# Mutations in a nanobody designed against an AlpA family phage regulatory protein

The target is an AlpA family phage regulatory protein from Burkholderiales.

Target sequence: MTAIISQYMRRQLVAYELGISRHTLARMLKVDATFPRFFEITPGIAVIARADFDHWLRTKRLAALSATR

Starting nanobody, numbered sequentially along the chain: QVQLVESGGGLVQAGGSLRLSCTASGRTDSILDLAWFRQAPGKEREFLATVNWSGGTAYYMDSVKGRFTISRDKGKNTVYLQMDSLKPEDTAVYYCTALSDDGGLQTYWGQGTQVTVSS

Folding the sequences together gives this model.
């Protein structure tokens, strides 16, 4: 396991990869219903799948291809 | 590289339904996501919905959520857009788009299919 990429992401890792604080992430989660929903993989540990996070980022890229107005 | 061909457009009355298809060819094993856009006359291109190719997770813009459904059939290399409760404002050219990891993230577009919704 020399090149390990976490397949499940806790809020700390999500915030880190987005380059935002955990407080900013918490606000984003309240207003952006498109973000993957965290689930408890075991009691007390909430995560999202990295595949779902990566997909969400690509959806933001797709939305940016829209010409607004 | 990936080639995309849309089909299934046409004329439909308001309140009606239509299913669009988009068939992918070429390096389809590199596809990460497929998506639908539309562009109405005199308007900017609008992103509508996307589906993850591998897992099938879908995302919808609010303008079409609840009325449109995106799905895919990996066996046929095809993505669908089921459009229900159509309105005249849905009149547009509809485009299929692929995001692929083809030596880096690449975007591919189809030629479009016309959808016209009459009252």
């Amino acid at each position: 396991m020399t090149a390990i990429i976490s397949q499940y992401m806790r809020r700390q890792l999500v915030a880190y990869e987005l380059g935002i604080s955990r407080h900013t992430l918490a606000r984003m989660l309240k207003v952006d219903a498109t973000f993957p929903r965290f689930f408890e993989i075991t009691p007390g540990i909430a995560v999202i799948a990295r595949a779902d996070f990566d997909h969400w980022l690509r959806t933001k890229r797709l939305a940016a291809l829209s010409a607004t107005r | 590289q990936v080639q995309l061909v849309e089909s299934g457009g046409g004329l439909v009355q308001a309140g009606g339904s239509l299913r669009l298809s988009c068939t992918a060819s070429g390096r389809t094993d590199s596809i990460l996501d497929l998506a639908w856009f539309r562009q109405a006359p005199g308007k900017e291109r609008e992103f509508l919905a996307t589906v993850n190719w591998s897992g099938g997770t879908a995302y919808y813009m609010d303008s079409v959520k609840g009325r449109f459904t995106i799905s895919r059939d990996k066996g046929k290399n095809t993505v669908y857009l089921q459009m229900d409760s159509l309105k005249p404002e849905d009149t547009a050219v509809y485009y299929c788009t692929a995001l692929s990891d083809d030596g880096g993230l690449q975007t591919y577009w189809g030629q479009g299919t016309q959808v016209t919704v009459s009252s």

All structures and outcomes described here are computed predictions that have not been verified by experiment.

## T50Y, Y59N and L99E

Binding by this mutant is predicted to trail that of the parent sequence, meaning the best design so far, here the starting nanobody. In the parent, binder T50 rests against target T59 and L62, binder Y59 against target T34 and T59, and binder L99 against target R58 and L62. The mutant cannot be placed reliably and is discarded. Disturbed packing around target T59 and L62 is a possible cause, although no single mutation can be blamed.

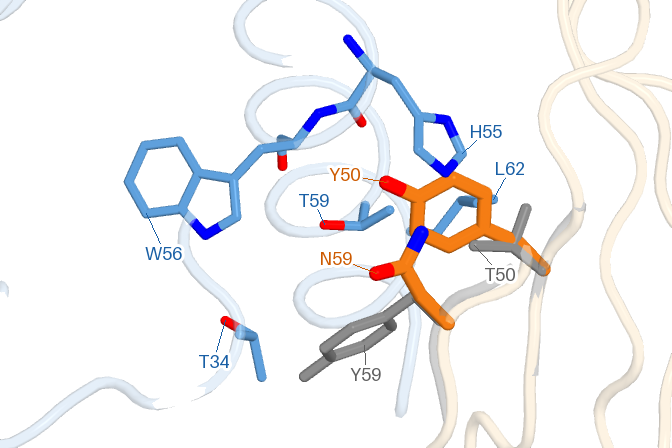
T50Y and Y59N overlaid on the parent pose near target T34, H55, T59 and L62, with old side chains gray, new ones orange and target residues blue. Only one of the repeated predictions is pictured each time, with dashes for its possible hydrogen bonds; the description keeps to bonds found in a majority of the models.

## D33Q

With D33Q in place, the nanobody is expected to bind less well. Binder D33, in CDR1, forms a hydrogen bond with target H55 and a salt bridge with target R58. Glutamine can still make hydrogen bonds, but it is longer and uncharged, and the mutant has no dependable pose. This suggests that a short acidic side chain suits the site, and D33 stays.

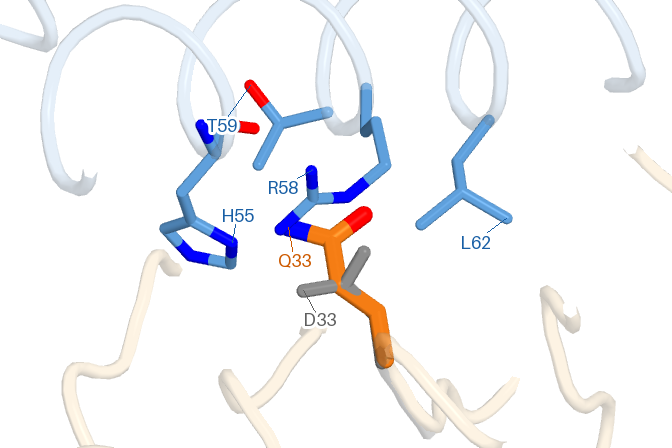
D33Q overlaid on the parent pose, with target H55, R58, T59 and L62.

## L32D, T57Y and L105Y

Following these mutations, predicted binding is reduced, and the parent is retained. Binder L32, T57 and L105 originally lie against target R58, H55 and R61, respectively. Aspartate could in principle pair with arginine, and tyrosine could stack on histidine or arginine, but the mutant's position is too uncertain for contacts to explain the result.

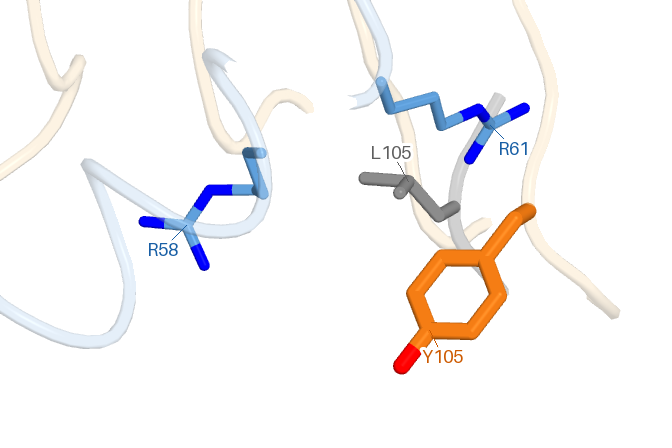
L105Y beside target R58 and R61.

## L99V, Q106K and T107D

Predicted binding by this CDR3 mutant surpasses that of the parent sequence. Binder T107 only grazes target R61 and L65, whereas D107 forms a salt bridge with R61. The smaller binder V99 keeps target L62 but loses target R58, which binder L105 now contacts. Binder position 106 makes no lasting contact in either form. The new charge pair is the likeliest explanation, though it is not tested alone. All three mutations are carried forward.

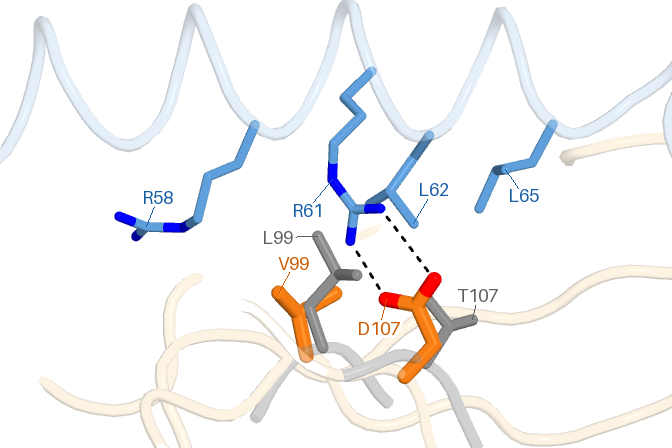
L99V and T107D with target R58, R61, L62 and L65.

## L32I, L34M and V99L

With these mutations in place, the nanobody is predicted to bind better, and it becomes the parent. The pose shifts: binder residue 32 moves from target R58 to A51, D54 and H55, and the restored binder L99 meets target D54 and R58 where valine met L62. Binder residue 34 has no steady contact before or after.

Elsewhere, binder D33 and T50 gain packing against target H55, and binder N52 gains a hydrogen bond to target D52. Framework residues F37 and R45 of the binder release target L65. The benefit may come from this overall reseating around target H55.

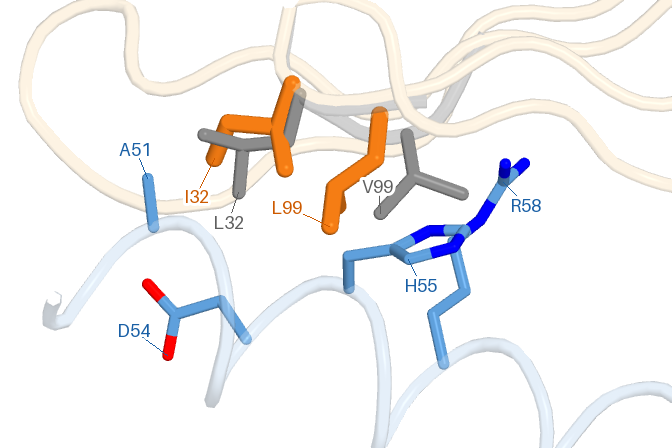
V99L and L32I, with the old binder overlaid on the new pose, near target A51, D54, H55 and R58.

## I32W, Y59F, L99I and D107I

Following these mutations, modelled binding is weaker, and none is kept. The nanobody adopts a different pose, with its W32 against target T24, R27, M28 and V31, its F59 against target Y16, and its I99 against target I20. Binder D107 pairs with both target R58 and R61 in the parent, which the nonpolar I107 cannot do. Losing that anchor while adding hydrophobic bulk may favor the other surface.

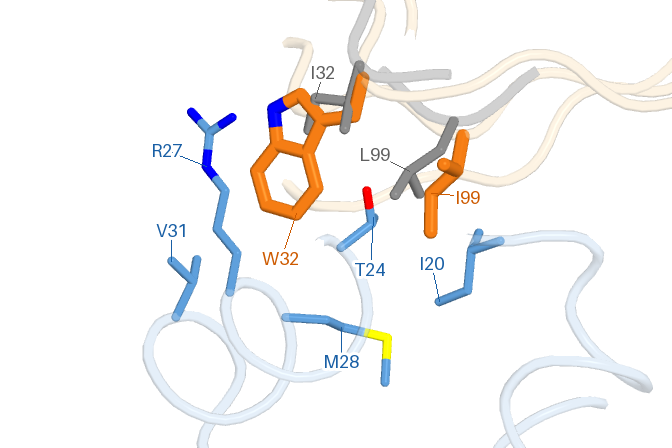
I32W and L99I, with the old binder overlaid on the new pose, near target I20, T24, R27, M28 and V31.

## Y59L, L99I and L105Q

Binding by this mutant is predicted to fall short of that of the parent, which is retained. In a shifted pose, binder residue 59 moves from target T59 to H55 and W56. Binder residues 99 and 105 both leave target D54, with I99 lying against target R58 and L62, and Q105 against R58. Binder D33 loses its hydrogen bond to target H55, and binder F47 trades target L62 for T59. The new contacts apparently do not compensate for those lost.

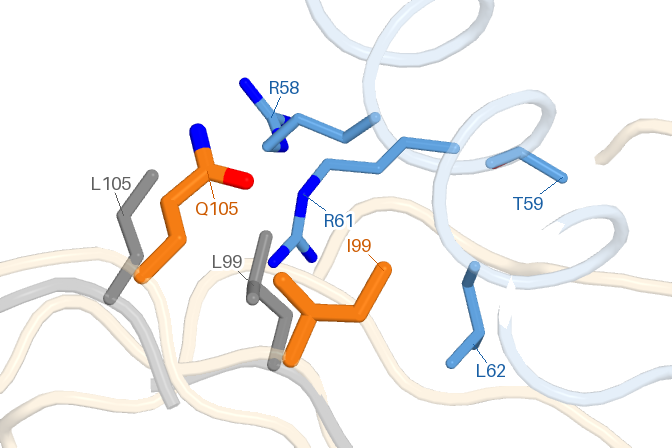
L99I and L105Q, with the old binder overlaid on the new pose, near target R58, T59, R61 and L62.

## A35Y, T50S and T97W

With these mutations in place, the nanobody is expected to bind far worse, and they are dropped. In the parent, binder T97 hydrogen bonds to target R58, binder A35 lightly touches target R58 and L62, and binder T50 meets target H55 and T59. No reliable pose emerges for the mutant. Two large aromatic rings may crowd target R58, while serine lacks the methyl group that threonine offers for packing.

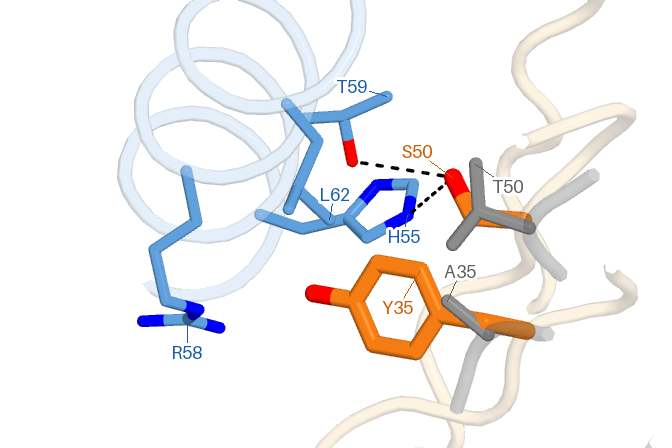
T50S and A35Y with target H55, R58, T59 and L62.

## D101N

Following D101N, predicted binding is enhanced, and the mutation joins the parent sequence. Binder D101, in CDR3, has no persistent target contact, and N101 only brushes target D54, so direct contacts explain little. Asparagine keeps roughly the shape of aspartate without its charge, which may relieve repulsion from the acidic D54.

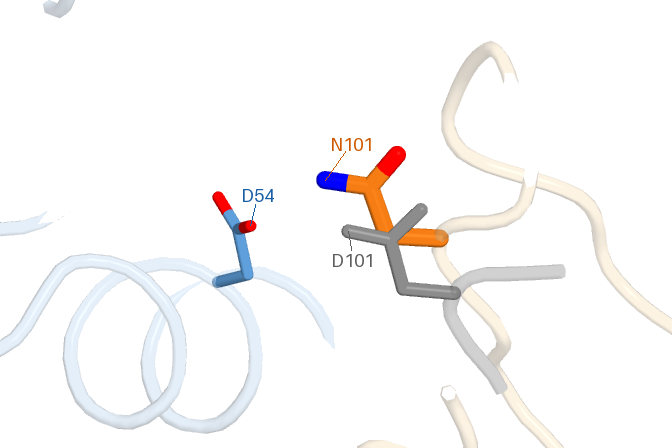
D101N beside target D54.

## D33N, V51A and L105I

Predicted binding by this mutant falls far below that of the parent, and it is discarded. In the parent, binder V51 makes only marginal contact with target H55, and binder L105 lies against target D54. The mutant has no trustworthy pose. Neutralizing binder D33 removes the charge that pairs with target R58, a likely contributor given the D33Q result, although the other mutations may add to the loss.

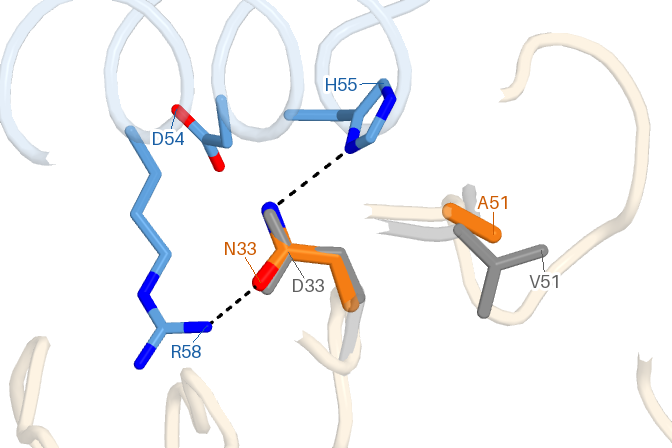
D33N and V51A with target D54, H55 and R58.

## I32V, T97K and L99Y

With these mutations in place, the nanobody is predicted to bind much more weakly, so the parent stands. Valine shortens binder residue 32, which covers target A51, D54 and H55, and tyrosine enlarges binder residue 99 beside target D54 and R58. Lysine replaces binder T97, a hydrogen bond partner of target R58, with a long, positively charged side chain. Crowding or repulsion there is plausible, but the mutant gives no dependable pose in which to check it.

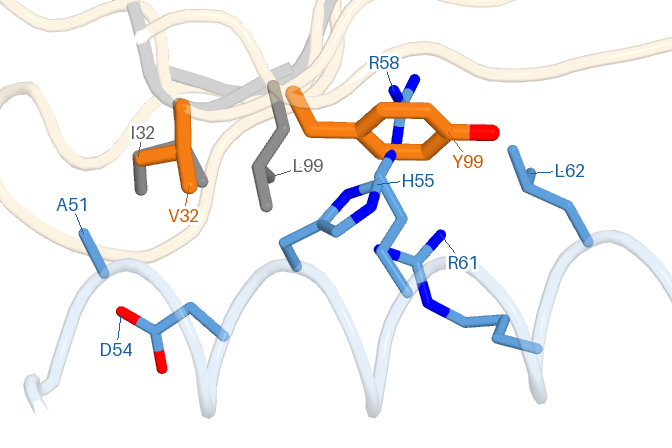
L99Y and I32V overlaid on the parent pose, near target A51, D54, H55 and R58.

## G55S, A58P, L99Y and S100A

Following these mutations, modelled binding is enhanced, and all four are carried forward. Binder Y99 lies against target D54 and R58, as leucine did, and binder I32 loses its contact with target A51. Binder positions 55, 58 and 100 have no steady contacts before or after. The contacts therefore leave the gain unexplained. Tyrosine's ring and hydroxyl may suit the charged surface, or proline may stiffen CDR2. Y99 is evidently tolerated here, which suggests that it was not the sole cause of the preceding loss.

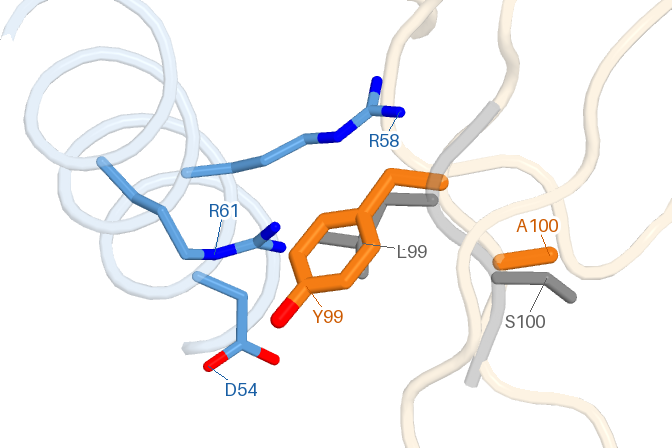
L99Y and S100A with target D54, R58 and R61.

## Y59A, L105I and D107E

Binding by this mutant is predicted to trail that of the parent by a wide margin, and it is set aside. Binder E107 preserves the salt bridges to target R58 and R61, and binder I105 still meets target D54. However, binder A59 scarcely reaches target T59, whereas tyrosine covered both T34 and T59, and binder I32 and Y99 lose target D54. Preserved charge pairing seems insufficient when the surrounding packing is lost.

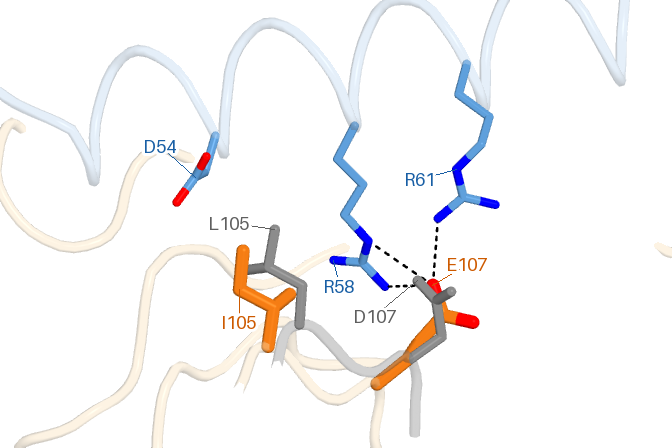
D107E and L105I with target D54, R58 and R61.

## D33Q, Y59M and A98G

With these mutations in place, the nanobody is expected to bind far worse, and the parent is kept. The mutant cannot be positioned with confidence. Binder residue 33 again loses the charge that pairs with target R58, and methionine replaces the ring lying against target T34 and T59. Binder A98 only grazes target R58, but glycine could loosen CDR3. Only D33Q has been tested alone, and it was unfavorable in the starting sequence.

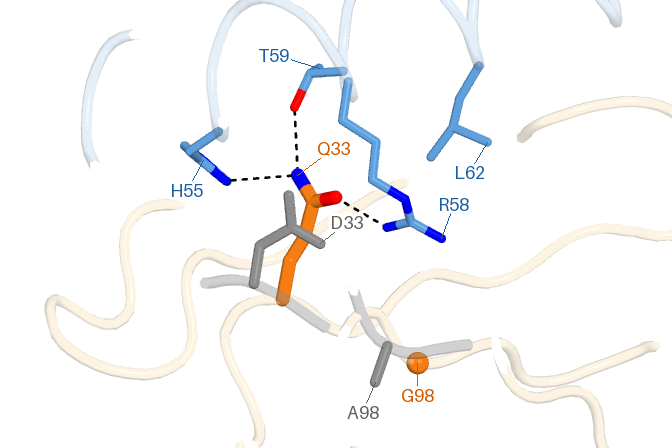
D33Q and A98G with target H55, R58, T59 and L62.

## T97Q

Following T97Q, predicted binding is reduced, so threonine stays. Binder Q97 still hydrogen bonds to target R58 but no longer packs against it. Binder D107 loses its salt bridge to target R61, and binder F47 loses target A63 and its backbone hydrogen bond to target S66, although binder Y59 gains A63. The longer side chain probably keeps its hydrogen bond at the expense of the fit elsewhere.

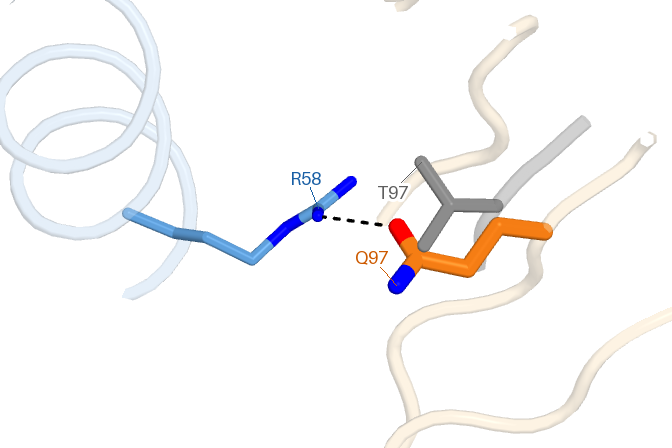
T97Q beside target R58.

## Y59F, Y99F and L105W

Computed binding by this mutant lags far behind that of the parent, and it is not adopted. Binder F59 keeps target T59 but loses T34, binder F99 retains target D54 and R58, and binder W105 adds a hydrogen bond to target D54. These modest differences do not account for so large a decline. The missing tyrosine hydroxyls or the bulk of tryptophan may matter, but their effects cannot be separated.

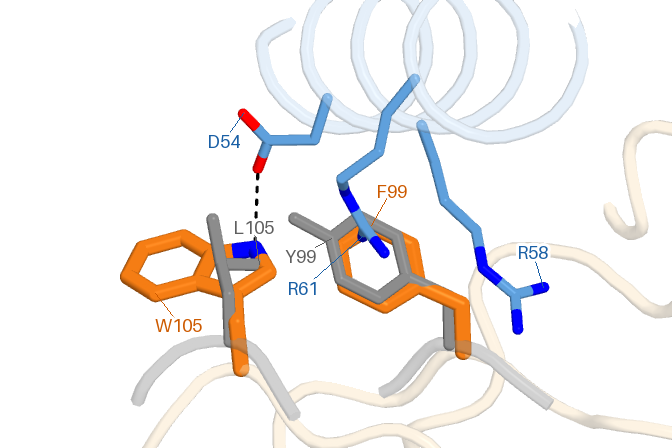
Y99F and L105W with target D54, R58 and R61.

## V51T, T97V, Y99Q and L105Y

With these mutations in place, the nanobody is predicted to bind much worse, and they are rejected. Valine resembles binder T97 in shape but lacks a hydroxyl to offer target R58. Glutamine removes the binder's ring against target D54 and R58, tyrosine adds bulk beside target D54, and V51T alters a residue that hardly reaches target H55. Weakened support for target R58 is a reasonable inference, though no reliable pose is available.

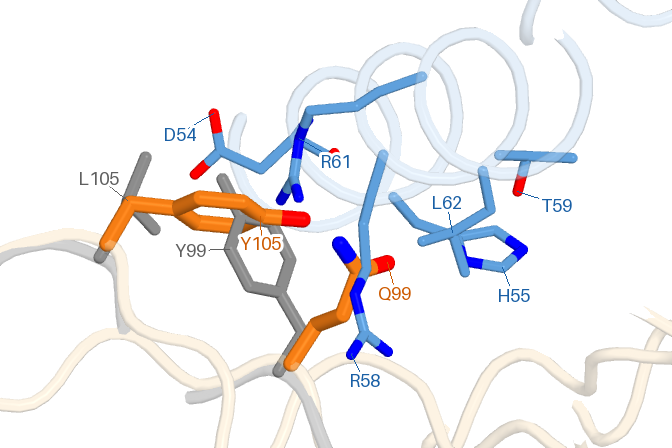
Y99Q and L105Y overlaid on the parent pose, near target D54, H55, R58 and R61.

## D33S, Y99L and D107T

Following these mutations, predicted binding is greatly reduced, and the parent remains. Binder D33 pairs with target R58, and binder D107 with target R58 and R61. The mutant lacks both charges and has no well-defined pose. Leucine at binder position 99 served in earlier parents, so loss of the acids is the more probable cause.

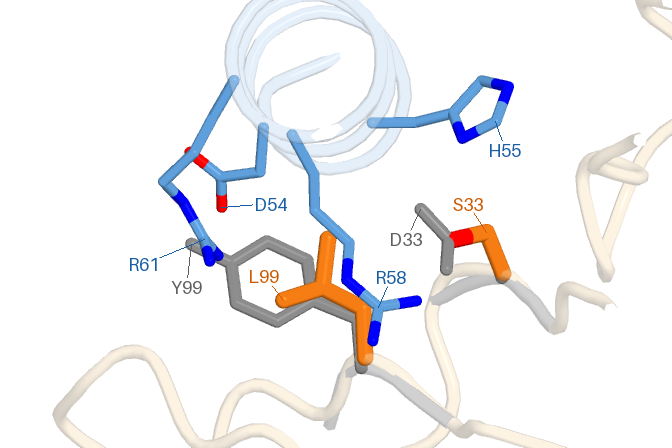
Y99L and D33S overlaid on the parent pose, with target D54, H55, R58 and R61.

## The final sequence and what the predictions favor

The best design carries L32I, L34M, G55S, A58P, L99Y, S100A, D101N, Q106K and T107D. It is predicted to bind far better than the starting nanobody, with moderate confidence in the modelled interface.

Final sequence: QVQLVESGGGLVQAGGSLRLSCTASGRTDSIIDMAWFRQAPGKEREFLATVNWSSGTPYYMDSVKGRFTISRDKGKNTVYLQMDSLKPEDTAVYYCTAYANDGGLKDYWGQGTQVTVSS

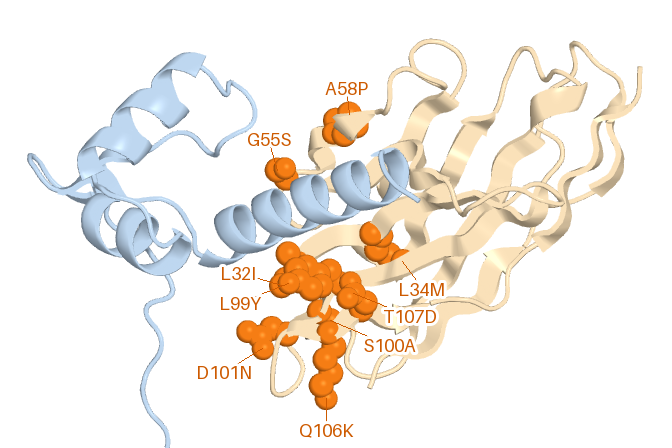
The final complex, with the target pale blue, the binder pale orange and side chains that differ from the start as orange spheres.

The predictions favor a binder that meets the target's helical arginines, R58 and R61, with acidic side chains. Aspartate is preferred to glutamine at binder position 33, where it also hydrogen bonds to target H55. Aspartate at 107 reaches both arginines, although its support comes only from combined mutations. Binder position 97 favors threonine, a compact hydrogen bond partner for target R58. Near target D54 the charge preference changes, and neutral asparagine is favored over aspartate at binder position 101.

Packing surrounds this polar center. The best design places binder I32, Y99 and L105 against target D54, binder T50 and N52 against target H55, and binder Y59 across target T34 and T59. Its framework residues F37, F47 and M61 cover target L62 and A63, and its E44 pairs with target R69, though these framework positions were never varied.

The predictions argue against neutralizing binder positions 33 or 107, lengthening residue 97 or removing its hydroxyl, and replacing Y59 or L105. Of these warnings, only those from D33Q and T97Q rest on single mutations.